Changing a nanobody against a Bradyrhizobium DUF6869 protein

The target was a DUF6869 domain-containing protein from Bradyrhizobium.

Target sequence: MTNRHDLARAWIDYHRLPQREANAHPLFSAWETLDALVRDQPEAAWPIIRDLWALDPSDRMLALIAAGPVEDLLCQHGADFIGRIEQLARQEPVVRKMLGAVWGQSRMADDVWRRLKAVAGPSF

Starting nanobody, numbered sequentially along the chain: QLQLVESGGGLVQAGGSMRLSCAASRNILVYDMGWHRQAPGKQRELVAKIGDKDADYADSVKGRFTISRDNTKNTVYLQMNSLKVEDTAVYYCAATHIPKGPTYWGQGTQVTVSS

This is the structural model for those sequences.
Amino acid sequence: MTNRHDLARAWIDYHRLPQREANAHPLFSAWETLDALVRDQPEAAWPIIRDLWALDPSDRMLALIAAGPVEDLLCQHGADFIGRIEQLARQEPVVRKMLGAVWGQSRMADDVWRRLKAVAGPSF
Amino acid sequence: QLQLVESGGGLVQAGGSMRLSCAASRNILVYDMGWHRQAPGKQRELVAKIGDKDADYADSVKGRFTISRDNTKNTVYLQMNSLKVEDTAVYYCAATHIPKGPTYWGQGTQVTVSS
Repeated sequence: MTNRHDLARAWIDYHRLPQREANAHPLFSAWETLDALVRDQPEAAWPIIRDLWALDPSDRMLALIAAGPVEDLLCQHGADFIGRIEQLARQEPVVRKMLGAVWGQSRMADDVWRRLKAVAGPSF
Repeated sequence: QLQLVESGGGLVQAGGSMRLSCAASRNILVYDMGWHRQAPGKQRELVAKIGDKDADYADSVKGRFTISRDNTKNTVYLQMNSLKVEDTAVYYCAATHIPKGPTYWGQGTQVTVSS
């Protein structure tokens, strides 16, 4: 995975695989790569995460994006990213919807969680 | 944490049918779902599992059992047809977070098949 759009596409493609194929599939490296970017280089992860919901805004994929990289980003780097999340939620209905599937309250700073819930759509 | 509650078990005669349900406390979109069973004195075994749309079955139940999921109701089903005495077990619902755990389990529901 050598550019950000290719990584976002591979991440989506990985999550579309049948469960039987997913455990040993080469596309799992896309999941590992984005997971590491969110942890270690969140500024590099940010544009990739934004590409994810643009590439596939289905309910299932929005839930996977929310409960995966978005939740991890807010749990690990929430102070740096909550303002950007708020701005996107004001502008994009798909972002408001997706944020309804973020779960990680117990791992998230209290004020980040409150700000998230203030802009998120209904839990789904 | 995700909570799973099984229902629909009970007593049924061999050759009969039964449908099990598993209600989740939250949406199930991010989980691979499954049914396992444990007969007395045996290890828990996988019966059926379902990802987004793909299902897999243990050889002993293929053609007789069908797993399905209704994501709008946060519910997973196991339709069991042509039941045999050897299907007698406690049946457990399982949910595994995509792509790699953790796995959450229900408390189980008893299915008893009489001859």

All structures and binding effects described here were predicted by computation, and none was measured.

The first trial made the changes Ile50Asn + Ile98Tyr in the binder. Ile50, in CDR2, had grazed target Gln19, while Ile98, in CDR3, had rested against target Leu64. Computed binding went down sharply, and the starting sequence remained the working design. The variant could not be placed reliably on the target. Tyrosine may have been too bulky for the hydrophobic site beside Leu64, though either change could have been responsible.

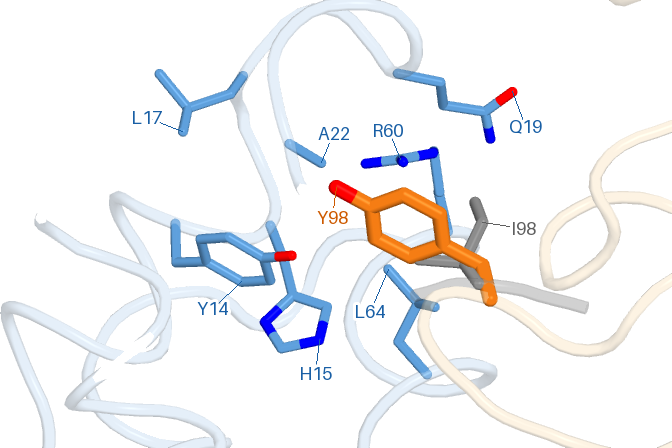
Ile98Tyr near target Tyr14, His15 and Leu64, with the old side chain gray, the new one orange and target residues blue. These views use one predicted model apiece and draw its polar contacts as dashes; the text goes by what most predictions agree on, which may be fewer bonds.

The second trial tested Lys49Ser + Pro99Ile. Lys49, in CDR2, had touched target Gln19 and made a backbone hydrogen bond to it; Pro99, in CDR3, had nestled among target Tyr14, Phe28 and Trp31. The pair came out far behind in the prediction, with no dependable binding geometry. Proline stacks well against aromatic rings and stiffens a loop, so its removal plausibly cost both fit and shape.

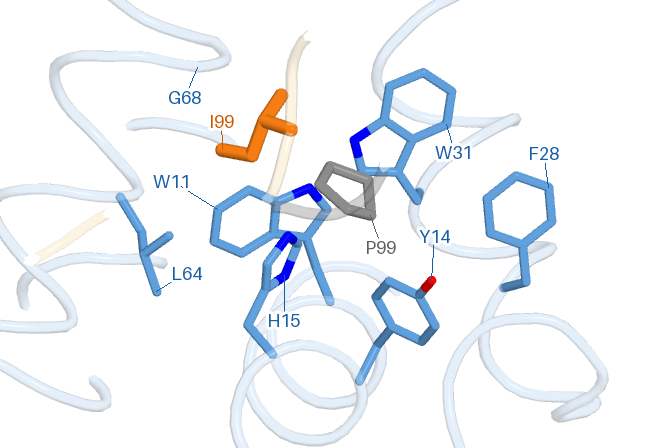
Pro99Ile beside target Tyr14, Phe28 and Trp31.

The third trial introduced Asp32Asn + Ile50Ser, replacing CDR1 and CDR2 residues that had only brushed target Gln19. Computed binding went up, and this variant became the working design. The new side chains stayed just as peripheral, but other contacts shifted. Binder Asp54 exchanged a backbone hydrogen bond to target Gln19 for a bond to the backbone of target Arg20, and binder Asp56 gained a hydrogen bond to Gln19. Binder His97 met target Ala67, while binder Lys100 left target Phe28. The benefit was therefore probably indirect, and could not be assigned to either change alone.

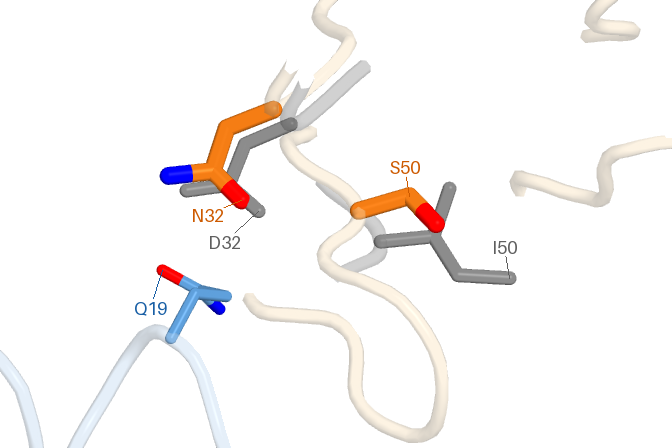
Asp32Asn + Ile50Ser beside target Gln19.

In the fourth trial the changes were Leu29Phe + Pro99Asp. Leu29, in CDR1, had lain against target Arg60, Ala63 and Phe124, and Pro99 against the target's three aromatic rings. The variant underperformed heavily in silico and gave no trustworthy complex. Burying a carboxylate among aromatic side chains is costly, which could have masked any effect at position 29.

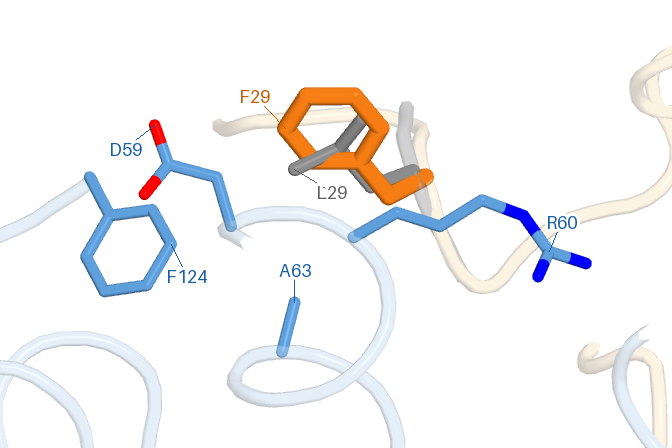
Leu29Phe with target Asp59, Arg60, Ala63 and Phe124.

The fifth trial combined Leu29Ile + Ala55Thr. Leu29 had contacted target Arg60, Ala63 and Phe124, and the backbone of Ala55, in CDR2, had hydrogen-bonded to target Arg20. This pair came out behind in the prediction. Thr55 kept the backbone bond, but Ile29 no longer reached Phe124. Binder Asp54 and Asp56 also lost side-chain hydrogen bonds to target Gln19, although Asp54 gained one through its backbone. Isoleucine branches closer to the main chain than leucine, which may have left it less able to span this patch.

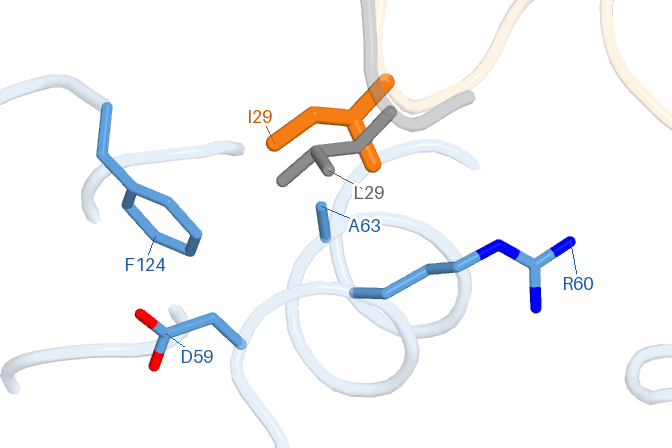
Leu29Ile with target Asp59, Arg60, Ala63 and Phe124.

Lys49Asn + Asp54Ser made up the sixth trial. Lys49 had leaned on target Gln19. Asp54, also in CDR2, had touched target Pro18 and Gln19, hydrogen-bonding to the Gln19 side chain and to the backbone of Gln19 and Arg20. Computed binding fell steeply, and the binder's position became uncertain. Aspartate is well suited to accepting bonds from neighbouring backbone NH groups, and a short, neutral serine may have been unable to maintain that network.

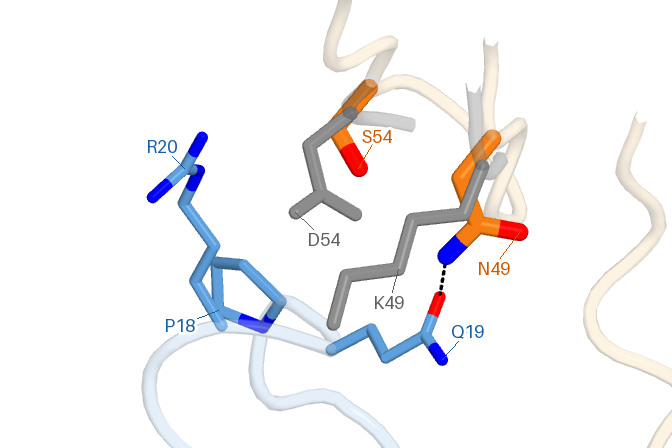
Lys49Asn + Asp54Ser near target Pro18, Gln19 and Arg20.

The seventh trial examined Val30Leu + Asp54Thr. Val30, in CDR1, had sat against Ala63 and Leu64 on a target helix, while Asp54 had held the target's Pro18 to Arg20 segment. The result was far behind the working design in the prediction, without a reliable bound structure. Leucine might have crowded the helix, and threonine lacked the charge of aspartate; the trial did not separate these possibilities.

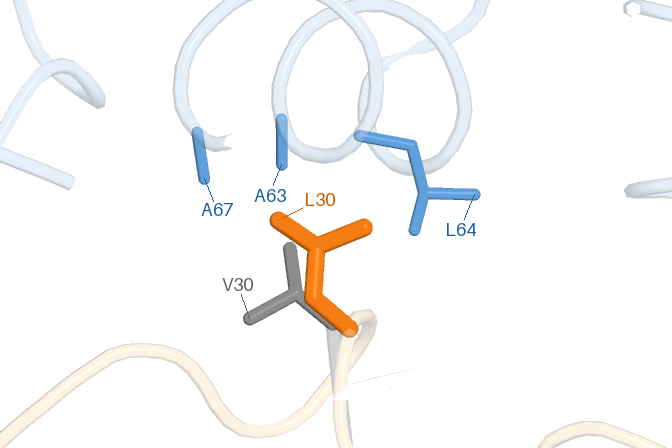
Val30Leu overlaid on the working design's pose, with target Ala63, Leu64 and Ala67.

The eighth trial brought in Asp54Trp + Ile98Glu, where the old residues had respectively bonded to target Gln19 and Arg20 and covered target Leu64. It underperformed by a wide margin in silico, leaving no credible contacts to inspect. Both changes seemed chemically mismatched, since one put a large ring into a polar network and the other put a charge against a hydrophobic side chain.

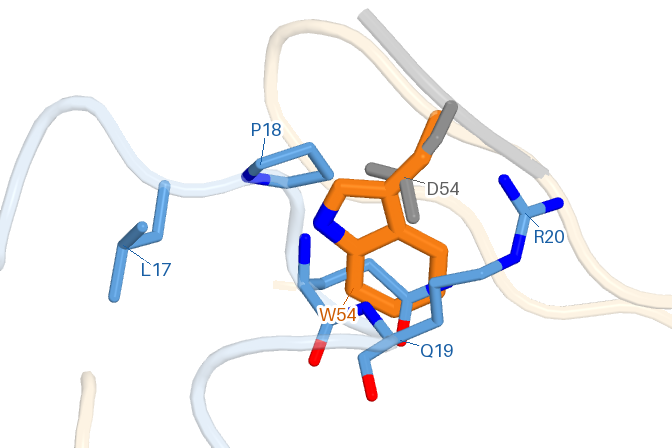
Asp54Trp overlaid on the working design's pose, with target Leu17, Pro18, Gln19 and Arg20.

The ninth trial paired Asp54Phe + Pro99Asn. Asp54 had engaged target Pro18, Gln19 and Arg20, and Pro99 had met target Tyr14, Phe28 and Trp31. Computed binding dropped greatly, and no clear arrangement emerged. Phenylalanine could not reproduce the carboxylate's hydrogen bonds, and polar asparagine was probably a poor partner for the aromatic cluster.

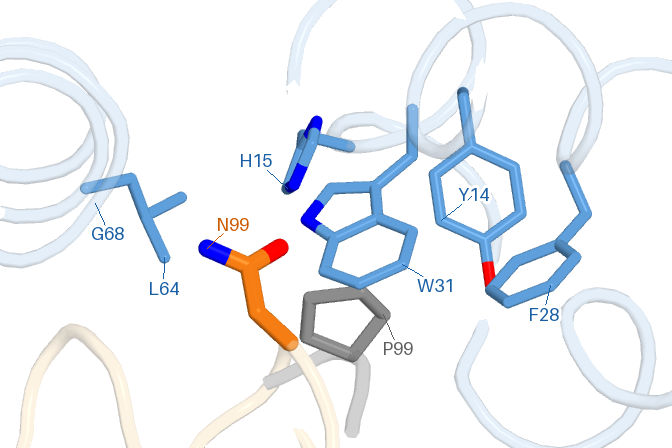
Pro99Asn overlaid on the working design's pose, with target Tyr14, Phe28 and Trp31.

The tenth trial turned to Arg26Phe + Gly51Ala. Arg26, in CDR1, had lain against target Trp103, and Gly51, in CDR2, had skimmed target Gln19. The prediction put the variant far behind and left its placement unresolved. Arginine can form a cation–π interaction with tryptophan, while glycine permits tight spaces and unusual backbone angles. Losing either property might have caused the decline.

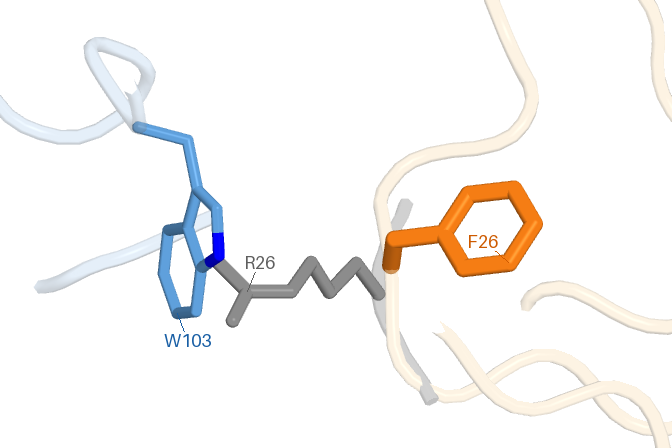
Arg26Phe overlaid on the working design's pose, with target Trp103.

In the eleventh trial, Asn32Trp + Gly51Asn replaced two residues in only marginal contact with target Gln19. The variant strongly underperformed in silico and had no convincing docked position. Such faint contacts did not explain so large a loss. Both side chains grew, however, and may have distorted the binder's own loops.

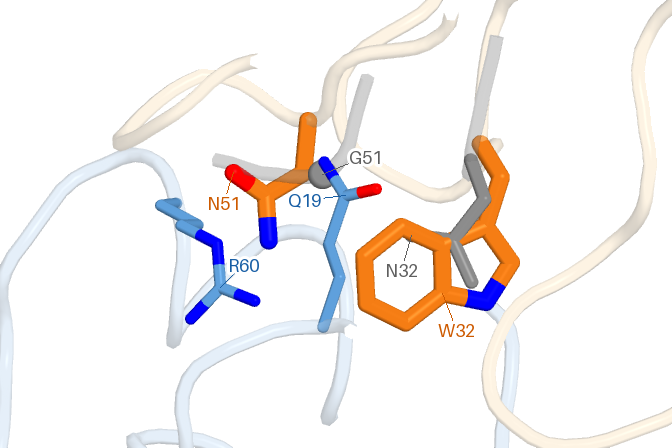
Asn32Trp + Gly51Asn near target Gln19 and Arg60.

The twelfth trial used Lys49Asp + Asp54Gln. Both old residues had touched target Gln19, with Asp54 also bonding to the backbone of target Arg20. Computed binding went down markedly, and the modelled complex was unreliable. Glutamine can form hydrogen bonds, but its extra length and missing charge may have spoiled the network. The charge reversal at position 49 could also have contributed.

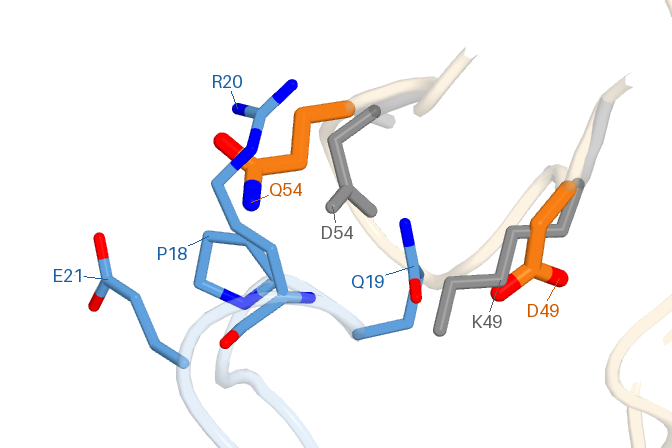
Lys49Asp + Asp54Gln overlaid on the working design's pose, with target Pro18, Gln19, Arg20 and Glu21.

The thirteenth trial joined Leu29Phe + Lys49Leu. Leu29 had met target Arg60, Ala63 and Phe124, and Lys49 had met target Gln19. The variant outperformed by a wide margin in silico and became the working design. Phe29 kept the leucine's contacts and added target Asp59, Leu49 stayed against Gln19, and binder Lys100 regained target Phe28. The aromatic ring plausibly filled its patch more completely, while leucine preserved a contact that apparently needed no positive charge. Their separate contributions remained unknown, but the result pointed to Pro99Asp as the likelier problem in the fourth trial.

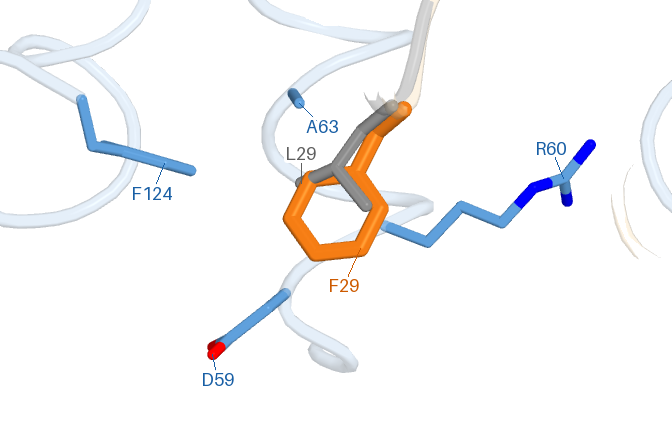
Leu29Phe among target Asp59, Arg60, Ala63 and Phe124.

The fourteenth trial applied Gly51Asp + Ala55Leu. Gly51 had lain just within reach of target Gln19, and Ala55 had made a backbone hydrogen bond to target Arg20. The pair came out far behind in the prediction. Asp51 pressed against Gln19 and bonded to its backbone, binder Asn32 made firmer contact with Gln19, and binder Lys53 bonded to the backbone of target Arg16. However, Leu55 scarcely reached Arg20, binder Leu49 lost Gln19, and binder Asp54 lost its hydrogen bonds to that residue. The new contacts appeared to have displaced a more valuable network.

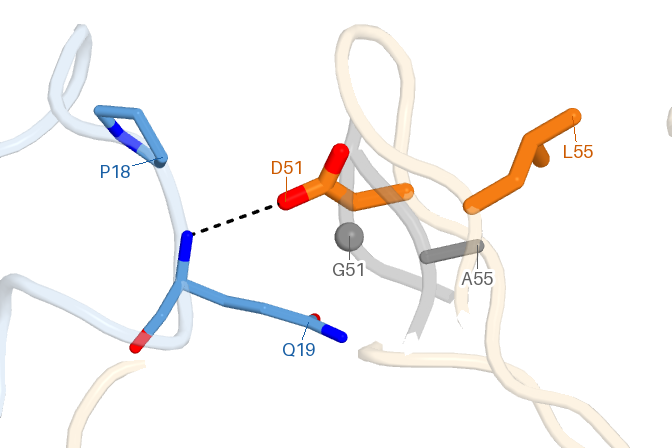
Gly51Asp + Ala55Leu beside target Pro18 and Gln19.

Asn27Tyr + Ala55Ser followed in the fifteenth trial. Asn27, in CDR1, had touched the target's terminal Phe124 and hydrogen-bonded to its backbone, while Ala55 had bonded to target Arg20. Computed binding fell sharply, with no well-defined complex. Because serine could in principle have retained a backbone bond, the loss of the compact asparagine amide was the more plausible cause, though an unproven one.

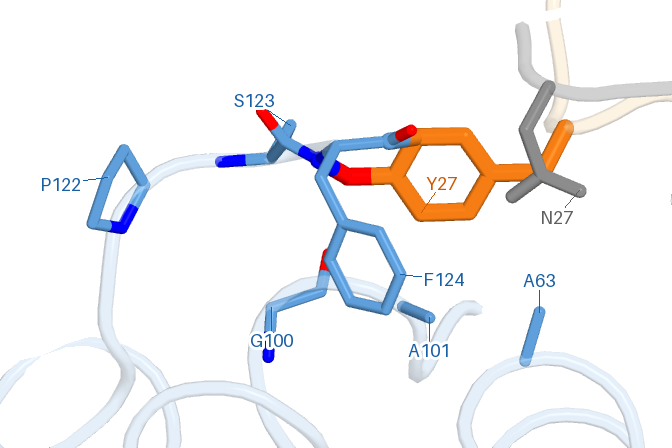
Asn27Tyr near target Ala101, Pro122, Ser123 and Phe124.

The sixteenth trial tested Phe29Leu + Pro99Leu. Phe29 had covered target Asp59, Arg60, Ala63 and Phe124, and Pro99 had occupied the target's aromatic cluster. The variant underperformed severely in silico and could not be positioned with confidence. Leu29 had supported a defined complex in earlier designs, so suspicion fell mainly on position 99, where hydrophobicity alone seemed insufficient.

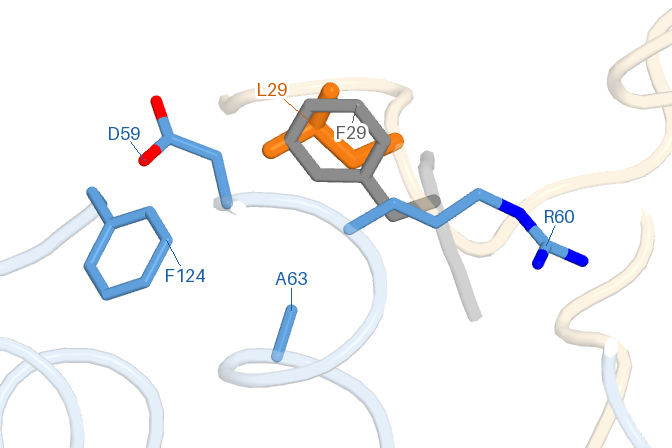
Phe29Leu with target Asp59, Arg60, Ala63 and Phe124.

The best design overall came from the thirteenth trial and carried Leu29Phe + Asp32Asn + Lys49Leu + Ile50Ser. It came out far ahead of the starting nanobody in the prediction, with a confidently modelled interface.

Final sequence: QLQLVESGGGLVQAGGSMRLSCAASRNIFVYNMGWHRQAPGKQRELVALSGDKDADYADSVKGRFTISRDNTKNTVYLQMNSLKVEDTAVYYCAATHIPKGPTYWGQGTQVTVSS

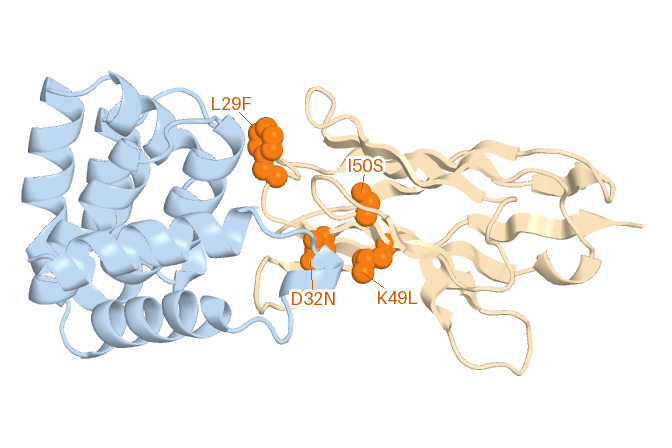
The whole final complex, with the target pale blue, the binder pale orange and the side chains that differ from the start as orange spheres.

Against this target, the predictions favored a binder that engaged with all three loops. In CDR1, they favored aromatic Phe29 against target Asp59, Arg60, Ala63 and Phe124, supported by compact Val30 on the helix, the Asn27 amide at Phe124 and Arg26 on target Trp103. In CDR2, they favored acidic Asp54 and Asp56, which hydrogen-bonded to target Gln19 and formed salt bridges with target Arg20, alongside nonpolar Leu49 and small residues at 51 and 55. In CDR3, they favored hydrophobic Ile98 on target Leu64 and the Pro99 ring among target Tyr14, Phe28 and Trp31. Asn32 and Ser50 were preferred as a pair at the rim. Because every change was tested with a partner, these assignments remained inferences, but the predictions most consistently disfavored variants that replaced Asp54, replaced Pro99 or added a side chain at Gly51.